Editing a minibinder against a CGNR zinc finger protein

The target is a zinc finger CGNR domain-containing protein from Streptosporangiales, or possibly one domain of it.

Target sequence: MSSSAELIRDFVNTYDVESDTDELASPADLALWLRERDLIGPRDRATDDDLHTAHVLRAALRAALRREGGDFPTLLLQVSTRTDGAPELVPSRSGVPGGLARIAAATIGAGWDRLKVCAEGTCQWAFIDSSKNRSRSWCSMRLCGNRTKTRAYRARKRGSRRLQVSNTDTV

Starting binder sequence: MREIEIDGIRFEIDPASDDEPRLVVLQDNGIRLPIDARDPETRRPLSEAELVELAEAIVRQRRR

Here is the predicted structure of the unmutated complex.
């Protein structure tokens, strides 16, 4: 894992809002995802409670990126000293709770200010805005930007809610 | 309870509370990261001065 923002992006994107699919469907799925990223040890296992906490954390991160506030789970961190004497934030607990706390701590890291979620309500894919103006609102302007504008136009024309999704809107 | 800001990072400190969290890192987008604010051996609540020192250590960690 090369950056704090990339870790959070990938974690948030384990749930795909558009297709309603979840890579973290079971405790075993969660443990595998974390282990692949060296966030837990090879023998660490996840419980049902750990899975619930992961889902709450993911939803809170997505809500925060949408500037909507949310209930952040309690994932305690502590300050420890590295071998070179510099302070480091580490989890207070080991195992999967510790791995989840490391994801939460990544919000302090560099690049957090460029991490966004797509403004298209049916998409909400997390992406890193590398533009010089930090002004991107959609993960893809051609797909999601146009889709948002088209859906709002259709909703006003029909007198329905501003945004909606149907099978006939696929492009 | 009060807010402080160190090098662009905001914190919420509540030295008078017996309940956690007593130190929270506040991010611009509403993220709240509670920090274990007790002595690691005795579990006594840290004083306000100690909470400020802990916040300064967190800021130093980010700079590395």
């Amino acid at each position: 894992m090369s950056s704090s923002a990339e870790l959070i992006r990938d974690f948030v994107n384990t749930y795909d809002v558009e297709s309603d699919t979840d890579e973290l469907a079971s405790p075993a799925d969660l443990a595998l995802w974390l282990r692949e990223r060296d966030l837990i040890g090879p023998r660490d296992r996840a419980t049902d409670d750990d899975l619930h906490t992961a889902h709450v954390l993911r939803a809170a991160l997505r809500a925060a990126l949408r500037r909507e506030g949310g209930d952040f789970p309690t994932l305690l961190l502590q300050v420890s000293t590295r071998t070179d004497g510099a302070p480091e934030l580490v989890p207070s607990r080991s195992g999967v709770p510790g791995g989840l706390a490391r994801i939460a701590a990544a919000t302090i890291g560099a690049g957090w200010d460029r991490l966004k979620v797509c403004a298209e309500g049916t998409c909400q894919w997390a992406f890193i805005d590398s533009s010089k103006n930090r002004s991107r609102s959609w993960c893809s302007m051609r797909l999601c930007g146009n889709r948002t504008k088209t859906r709002a136009y259709r909703a006003r024309k029909r007198g329905s809610r501003r945004l909606q999704v149907s099978n006939t809107d696929t492009v | 309870m009060r807010e402080i800001e160190i090098d662009g990072i905001r914190f919420e400190i509540d030295p008078a509370s017996d309940d956690e969290p007593r130190l929270v890192v506040l991010q611009d987008n509403g993220i709240r990261l509670p920090i274990d604010a007790r002595d690691p051996e005795t579990r006594r609540p840290l004083s306000e001065a100690e909470l400020v020192e802990l916040a300064e250590a967190i800021v130093r960690q980010r700079r590395r």

All structures and binding effects described here are computed, not measured.

What happens with P34V? Pro34 sits in the binder's fourth strand, against the target's Leu76. The edit is predicted to boost binding greatly. Valine keeps that contact, adds the target's Thr74, and forms a backbone hydrogen bond with target Leu77. Proline lacks the amide hydrogen used in strand pairing, so replacing it probably lets binder and target strands join more fully. This candidate becomes the template, the best design so far, on which further edits are made.

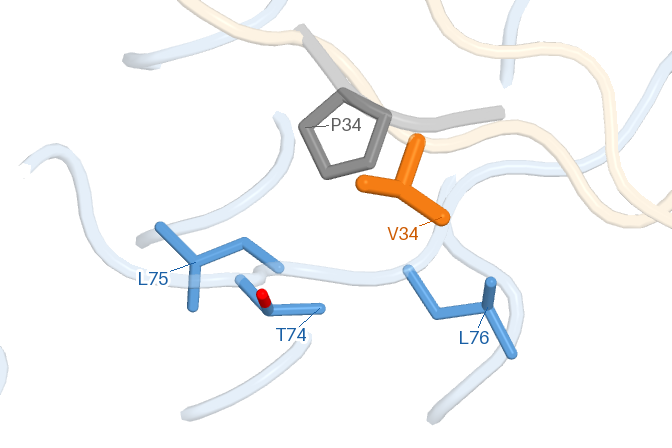
P34V beside target Thr74, Leu75 and Leu76, with the old side chain gray, the new one orange and the target's residues blue. Here and below, any dashes link polar atoms that lie close in one sampled model; only those that persist from model to model count as bonds in the text.

How does I31L+D36N+R64E fare? The binder's Ile31 nestles among target Ala64, Phe72, Thr107 and Trp112. Further along the fourth strand, Asp36 touches target Leu76 and Gln78 and pairs its backbone with Leu77, while the binder's terminal Arg64 has no steady partner. The combination is predicted to be very harmful and is dropped. The binder can no longer be placed reliably on the target. Reshaping the well-surrounded Ile31 is a plausible cause, but the three edits cannot be separated.

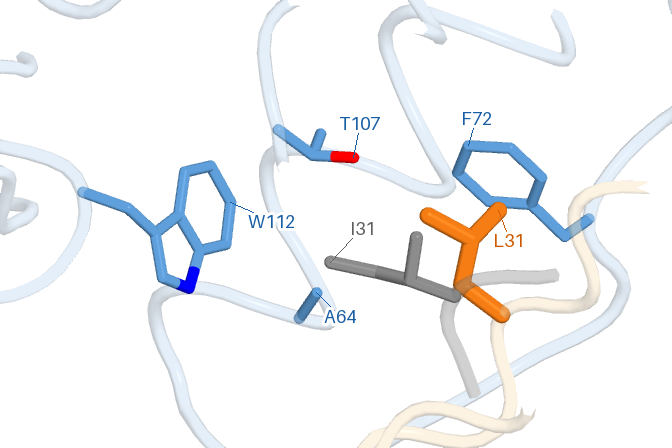
I31L laid onto the template's pose, with target Ala64, Phe72, Thr107 and Trp112.

What about N29Y+L33W+Q61F? Asn29, in a binder loop, touches target Ala64 and Arg67 and hydrogen bonds to the Ala64 backbone. Leu33, in the fourth strand, rests on target Ala104 and Ala105, and Gln61, in the binder's helix, grazes target Pro87 and Ile108. Together the edits are predicted to diminish binding sharply, so none is kept.

Tyr29 retains both neighbors and forms a backbone hydrogen bond with target Gly70, while Phe61 only brushes target Pro87. Trp33 adds target Leu77, Leu89 and Ile108, plus a hydrogen bond to Thr107. Elsewhere, the binder's Leu54 and Ala57 lose contact with target Pro87. The added bulk may shift the helix, though the contacts do not clearly explain so large a loss.

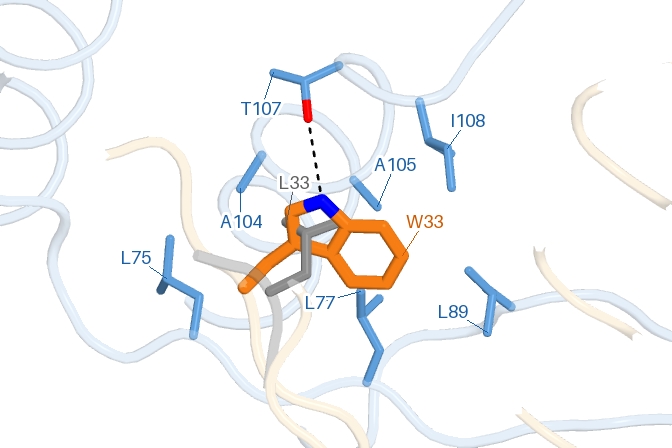
L33W among target residues including Leu77, Leu89, Ala104, Thr107 and Ile108.

What does I31F do by itself? It replaces the isoleucine lying against target Ala64, Phe72, Thr107 and Trp112. This edit is predicted to be very harmful, and Ile31 stays. No dependable bound arrangement emerges. Phenylalanine is also hydrophobic, so the likely problem is shape: a broad, rigid ring may not fit where a compact branched chain does.

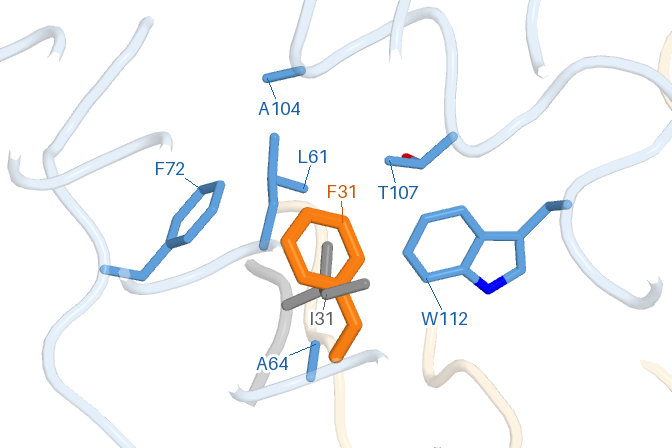
I31F with target Leu61, Ala64, Phe72, Ala104, Thr107 and Trp112.

How does the same ring do in L33F? The binder's Leu33 faces Ala104 and Ala105 on a target helix. The change is predicted to diminish binding severely and is set aside. Again the complex is too uncertain to read contacts from. There may be too little room against that helix for an aromatic side chain, which would also fit the candidate containing Trp33.

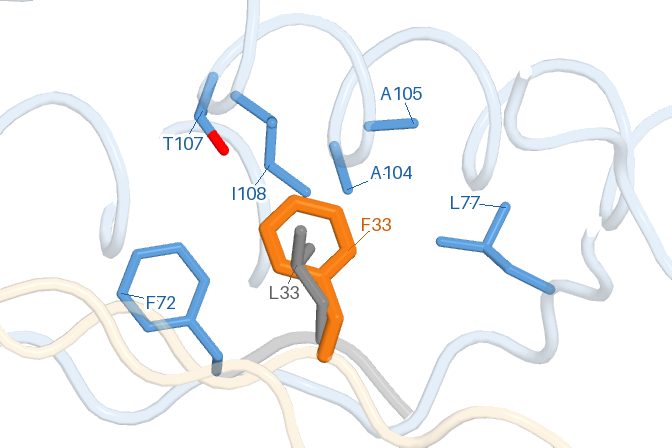
L33F near target Phe72, Leu77, Ala104, Ala105, Thr107 and Ile108.

What comes of N29G? The binder's loop asparagine touches target Ala64 and Arg67, with a hydrogen bond to the backbone of the former. Removing its side chain is predicted to be helpful, and N29G joins P34V in the template. Gly29 makes only glancing contact with target Ala64, Arg67, Gly69 and Gly70, so contacts do not explain the gain. Glycine can adopt backbone angles that strain other residues, which may ease the turn into the fourth strand.

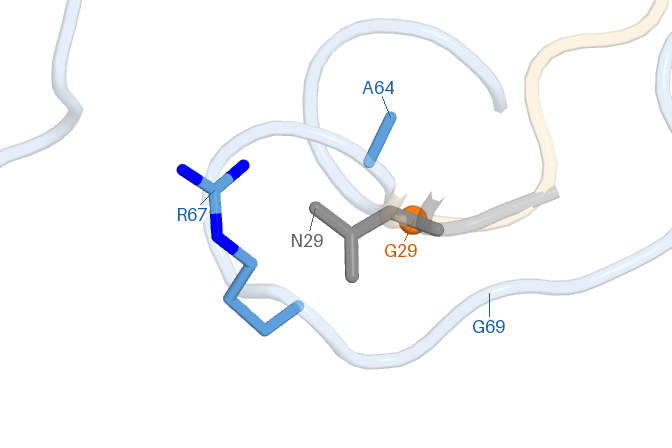
N29G next to target Ala64, Arg67 and Gly69.

Does D14N matter? Asp14 lies in the binder's second strand and has no lasting contact with the target. The edit is predicted to be harmless, with no clear benefit, so the template keeps aspartate. Asn14 finds no target partner either, and the charge here is probably too remote to count.

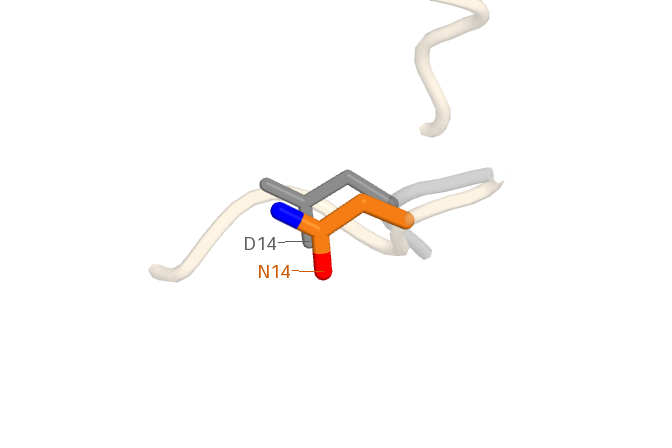
D14N, with no target residue close enough to be drawn.

What is the effect of R32L+D36P+R64M? In the binder's fourth strand, Arg32 skims target Phe72, Pro73 and Thr74, while Asp36 touches target Gln78 and pairs with the Leu77 backbone. The binder's Arg64 has no regular contact. This candidate is predicted to be highly harmful and is discarded. It has no trustworthy position on the target. Proline could disrupt strand pairing, mirroring the gain from removing Pro34, although the other two edits may contribute.

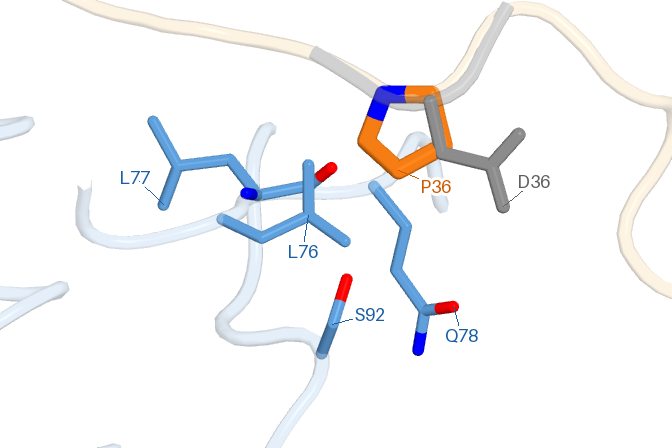
D36P laid onto the template's pose, with target Leu76, Leu77, Gln78 and Ser92.

How does G30Q turn out? Gly30 begins the binder's fourth strand and lightly touches target Gly69, Gly70 and Phe72. Glutamine here is predicted to diminish binding, so glycine remains. The new side chain does reach target Ala64 and Arg67, but those contacts may not repay the loss of backbone freedom beside the turn.

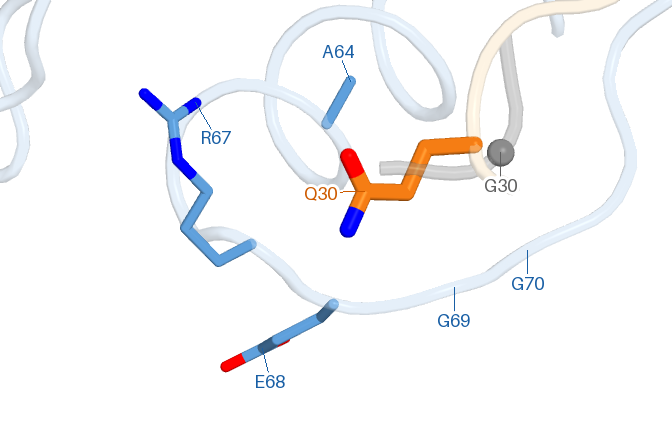
G30Q with target Ala64, Arg67, Glu68, Gly69 and Gly70.

What does A57G change? Ala57, in the binder's helix, sits against target Pro87. Losing its methyl group is predicted to be very harmful, and the edit is not kept. The binder no longer settles into a reliable position. Glycine probably costs twice here, removing a small hydrophobic contact and making the helix less stable.

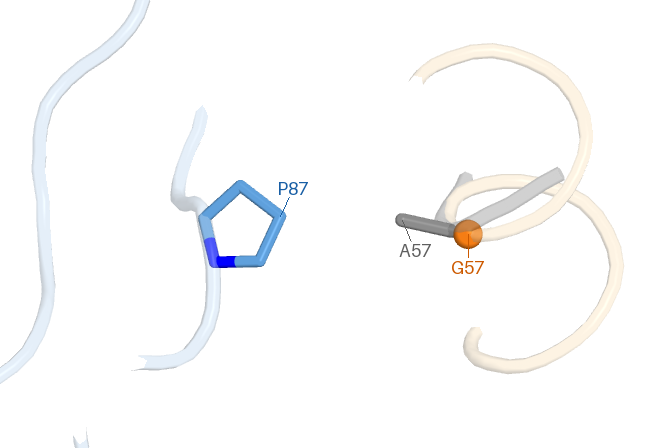
A57G laid onto the template's pose, beside target Pro87.

And L33D? It exchanges the leucine facing target Ala104 and Ala105 for a short, negatively charged residue. This is predicted to diminish binding greatly, leaving the template unchanged. No convincing complex results. A likely reason is that aspartate would have to shed its surrounding water to enter a nonpolar site that offers little in return.

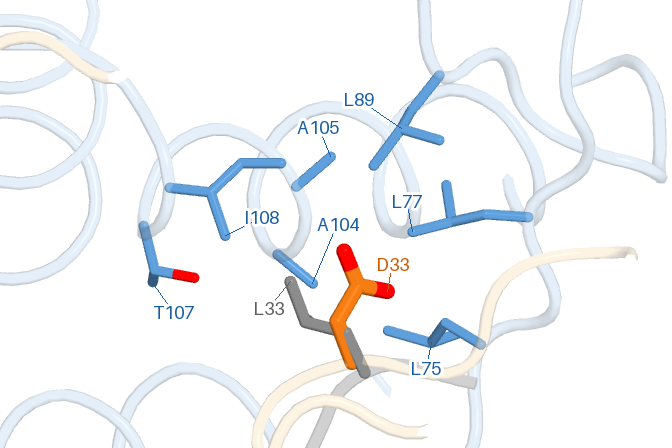
L33D laid onto the template's pose, among target residues including Leu77, Ala104, Ala105 and Ile108.

How does V34I compare? The binder's Val34 touches target Thr74 and Leu76 and pairs with the Leu77 backbone. The swap is predicted to leave binding about the same, so valine stays. Ile34 preserves the backbone hydrogen bond without the two side-chain contacts. This suggests that the earlier gain at this position owes more to the backbone than to valine's packing.

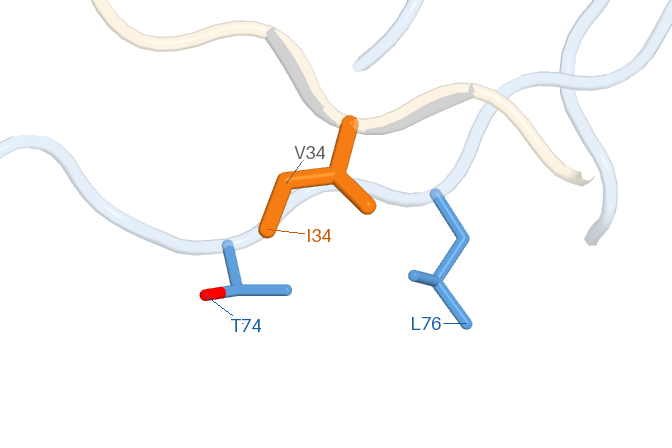
V34I alongside target Thr74 and Leu76.

What follows from Q27T? Gln27, in the binder's third strand, lies against target Thr107 and hydrogen bonds to it. The edit is predicted to be harmful and is left out. Thr27 has no consistent contact with the target. Threonine generally suits strands, but here it seems too short to reach across.

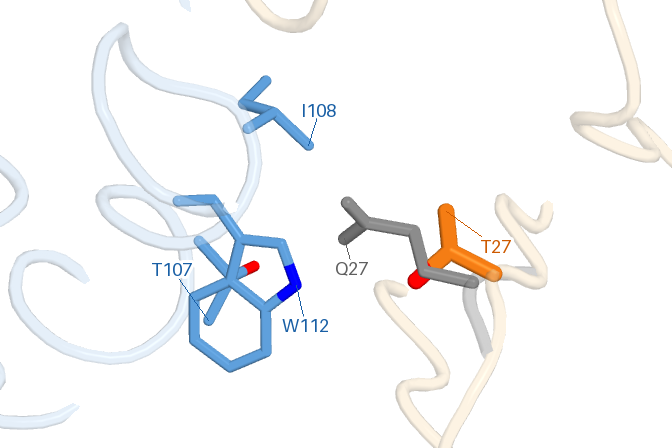
Q27T with target Thr107, Ile108 and Trp112.

What happens to the loop with G29I? The binder's Gly29 just grazes target Ala64, Arg67, Gly69 and Gly70. Isoleucine is predicted to diminish binding, and the template retains glycine. Ile29 leans on target Arg67, and the binder's Asp28 gains a salt bridge to the same arginine. Since glycine outperforms both asparagine and isoleucine, the loop's conformation probably matters more than these contacts.

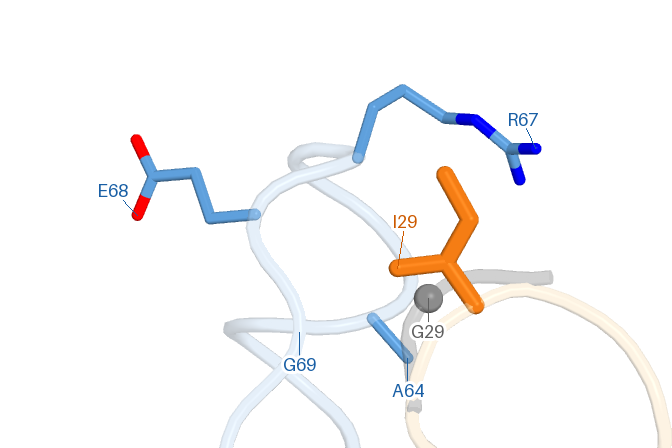
G29I near target Ala64, Arg67, Glu68 and Gly69.

Where does R32K+L33A+R64L lead? The binder's Arg32 brushes target Phe72, Pro73 and Thr74, its Leu33 meets target Ala104 and Ala105, and its Arg64 lacks a steady partner. The set is predicted to be very harmful and goes no further. Its placement on the target is uncertain. Alanine may leave a gap where leucine sits, consistent with the sensitivity of position 33, but this candidate does not isolate that edit.

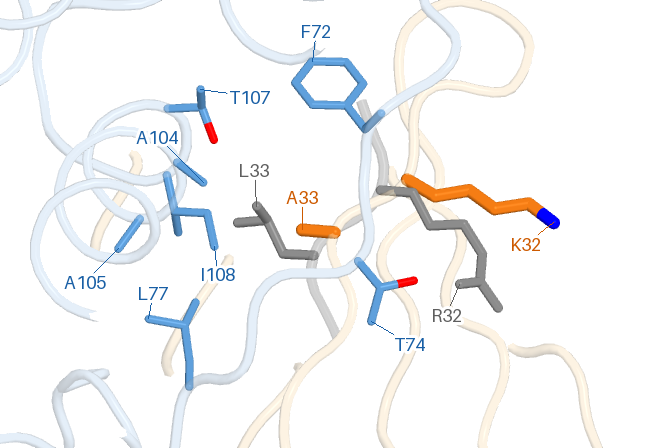
L33A and R32K with target residues including Phe72, Thr74, Leu77, Ala104 and Ala105.

Does I58V make a difference? Ile58 extends from the binder's helix to target Leu89 and Ile108. Shortening it by one carbon is predicted to be harmless, though it earns no place in the template. Val58 holds on to target Ile108 but loses Leu89, and the binder's Leu54 loses target Pro87. A slightly smaller hydrophobic side chain appears to be enough.

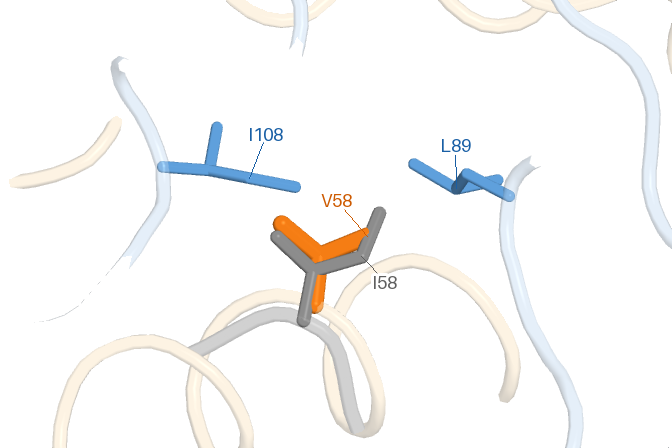
I58V beside target Leu89 and Ile108.

What about I58H, which puts a histidine in place of that same isoleucine against target Leu89 and Ile108? This edit is predicted to diminish binding drastically, so Ile58 stays. The candidate has no well-defined bound position. Given that valine is tolerated, histidine's polarity or flat ring probably suits these two greasy neighbors poorly.

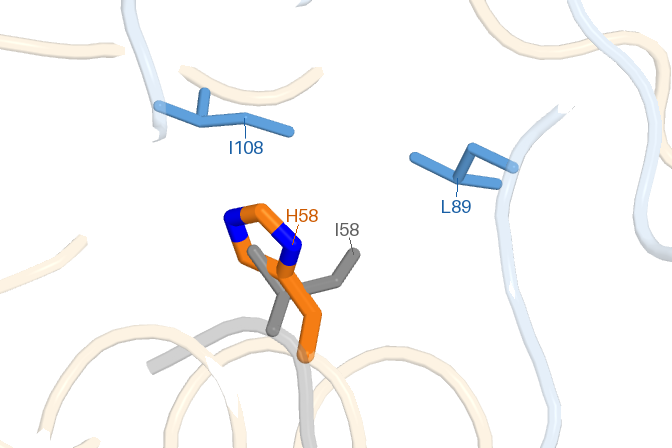
I58H beside target Leu89 and Ile108.

How does Q27L+R60E+Q61M fare? The binder's Gln27 touches and hydrogen bonds to target Thr107. In the binder's helix, Arg60 has no persistent target contact, and Gln61 hydrogen bonds to the backbone of target Pro87. The combination is predicted to boost binding, and all three edits enter the template.

Leu27 lies against target Thr107 and Ile108, Met61 spreads across target Val79, Pro87, Glu88 and Leu89, and Glu60 finds no steady partner. Trading two hydrogen bonds for broader hydrophobic packing is a plausible explanation, although no single edit can take the credit.

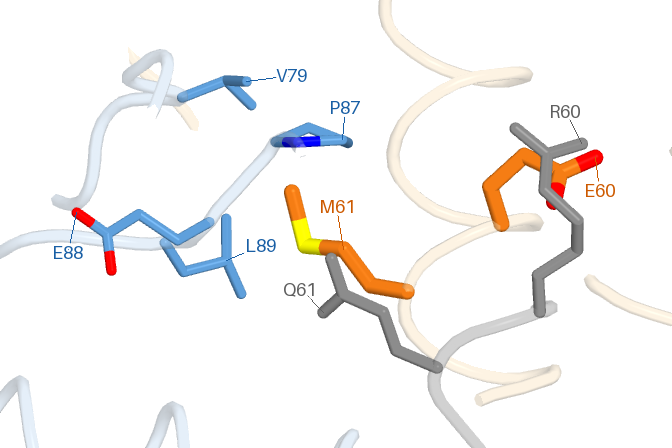
Q61M and R60E with target Val79, Pro87, Glu88 and Leu89.

What does M61G do? It removes the methionine side chain that covers target Val79, Pro87, Glu88 and Leu89. The edit is predicted to be harmful, so Met61 is retained. Gly61 makes no lasting target contact, and the binder's Arg62 loses its hydrogen bond to the backbone of target Thr107. This supports a role for methionine's packing, though glycine may also loosen the helix.

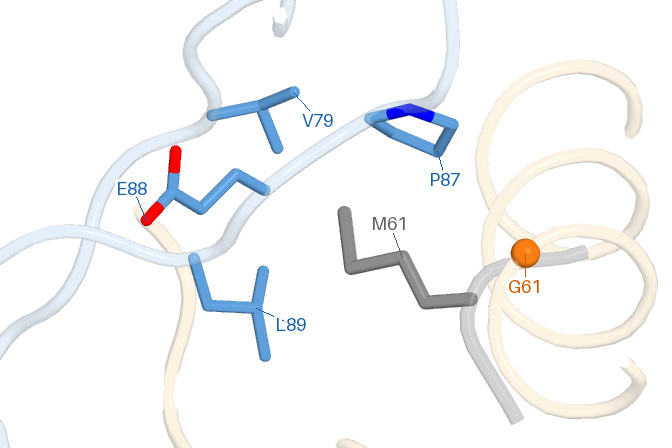
M61G with target Val79, Pro87, Glu88 and Leu89.

The best design overall carries Q27L+N29G+P34V+R60E+Q61M. It is predicted to bind far better than the starting design, and its interface is modelled with confidence.

Final binder sequence: MREIEIDGIRFEIDPASDDEPRLVVLLDGGIRLVIDARDPETRRPLSEAELVELAEAIVEMRRR

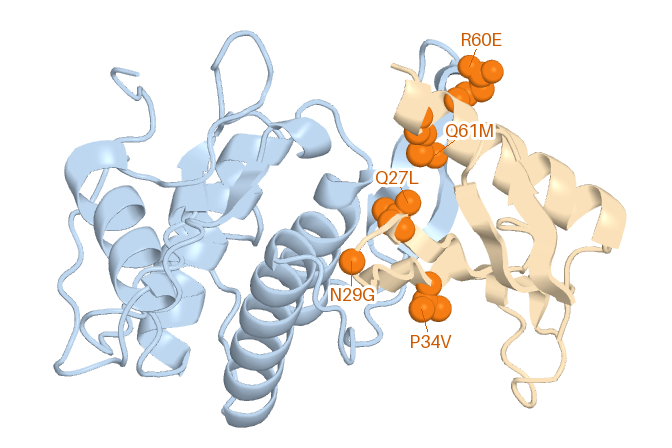
The whole final complex, with the target pale blue, the binder pale orange and the side chains that differ from the start as orange spheres.

For this target, the predictions favor a binder strand that pairs with the backbone of target Leu77 through binder positions 34 and 36. Valine or isoleucine serves at 34, and proline is best kept out of this stretch. Along the same strand, they favor branched hydrophobic side chains: Ile31 against target Ala64, Phe72, Thr107 and Trp112, and Leu33 against target Leu77 and Ala104. Every candidate altering either one fares much worse, with single edits arguing against phenylalanine at both and aspartate at 33. The binder's Ile35 also touches target Leu77, though no alternative is tested.

On the binder's helix, the predictions favor a nonpolar face over target Val79, Pro87, Leu89 and Ile108. That means alanine at 57, isoleucine or valine at 58 and methionine at 61, flanked by the unedited Leu54 and Arg62. Histidine at 58 and glycine at 57 or 61 are to be avoided. Binder position 27 appears to need a side chain long enough to reach target Thr107, such as leucine or glutamine. At binder positions 29 and 30, the predictions favor glycine, even where a larger residue would add contacts.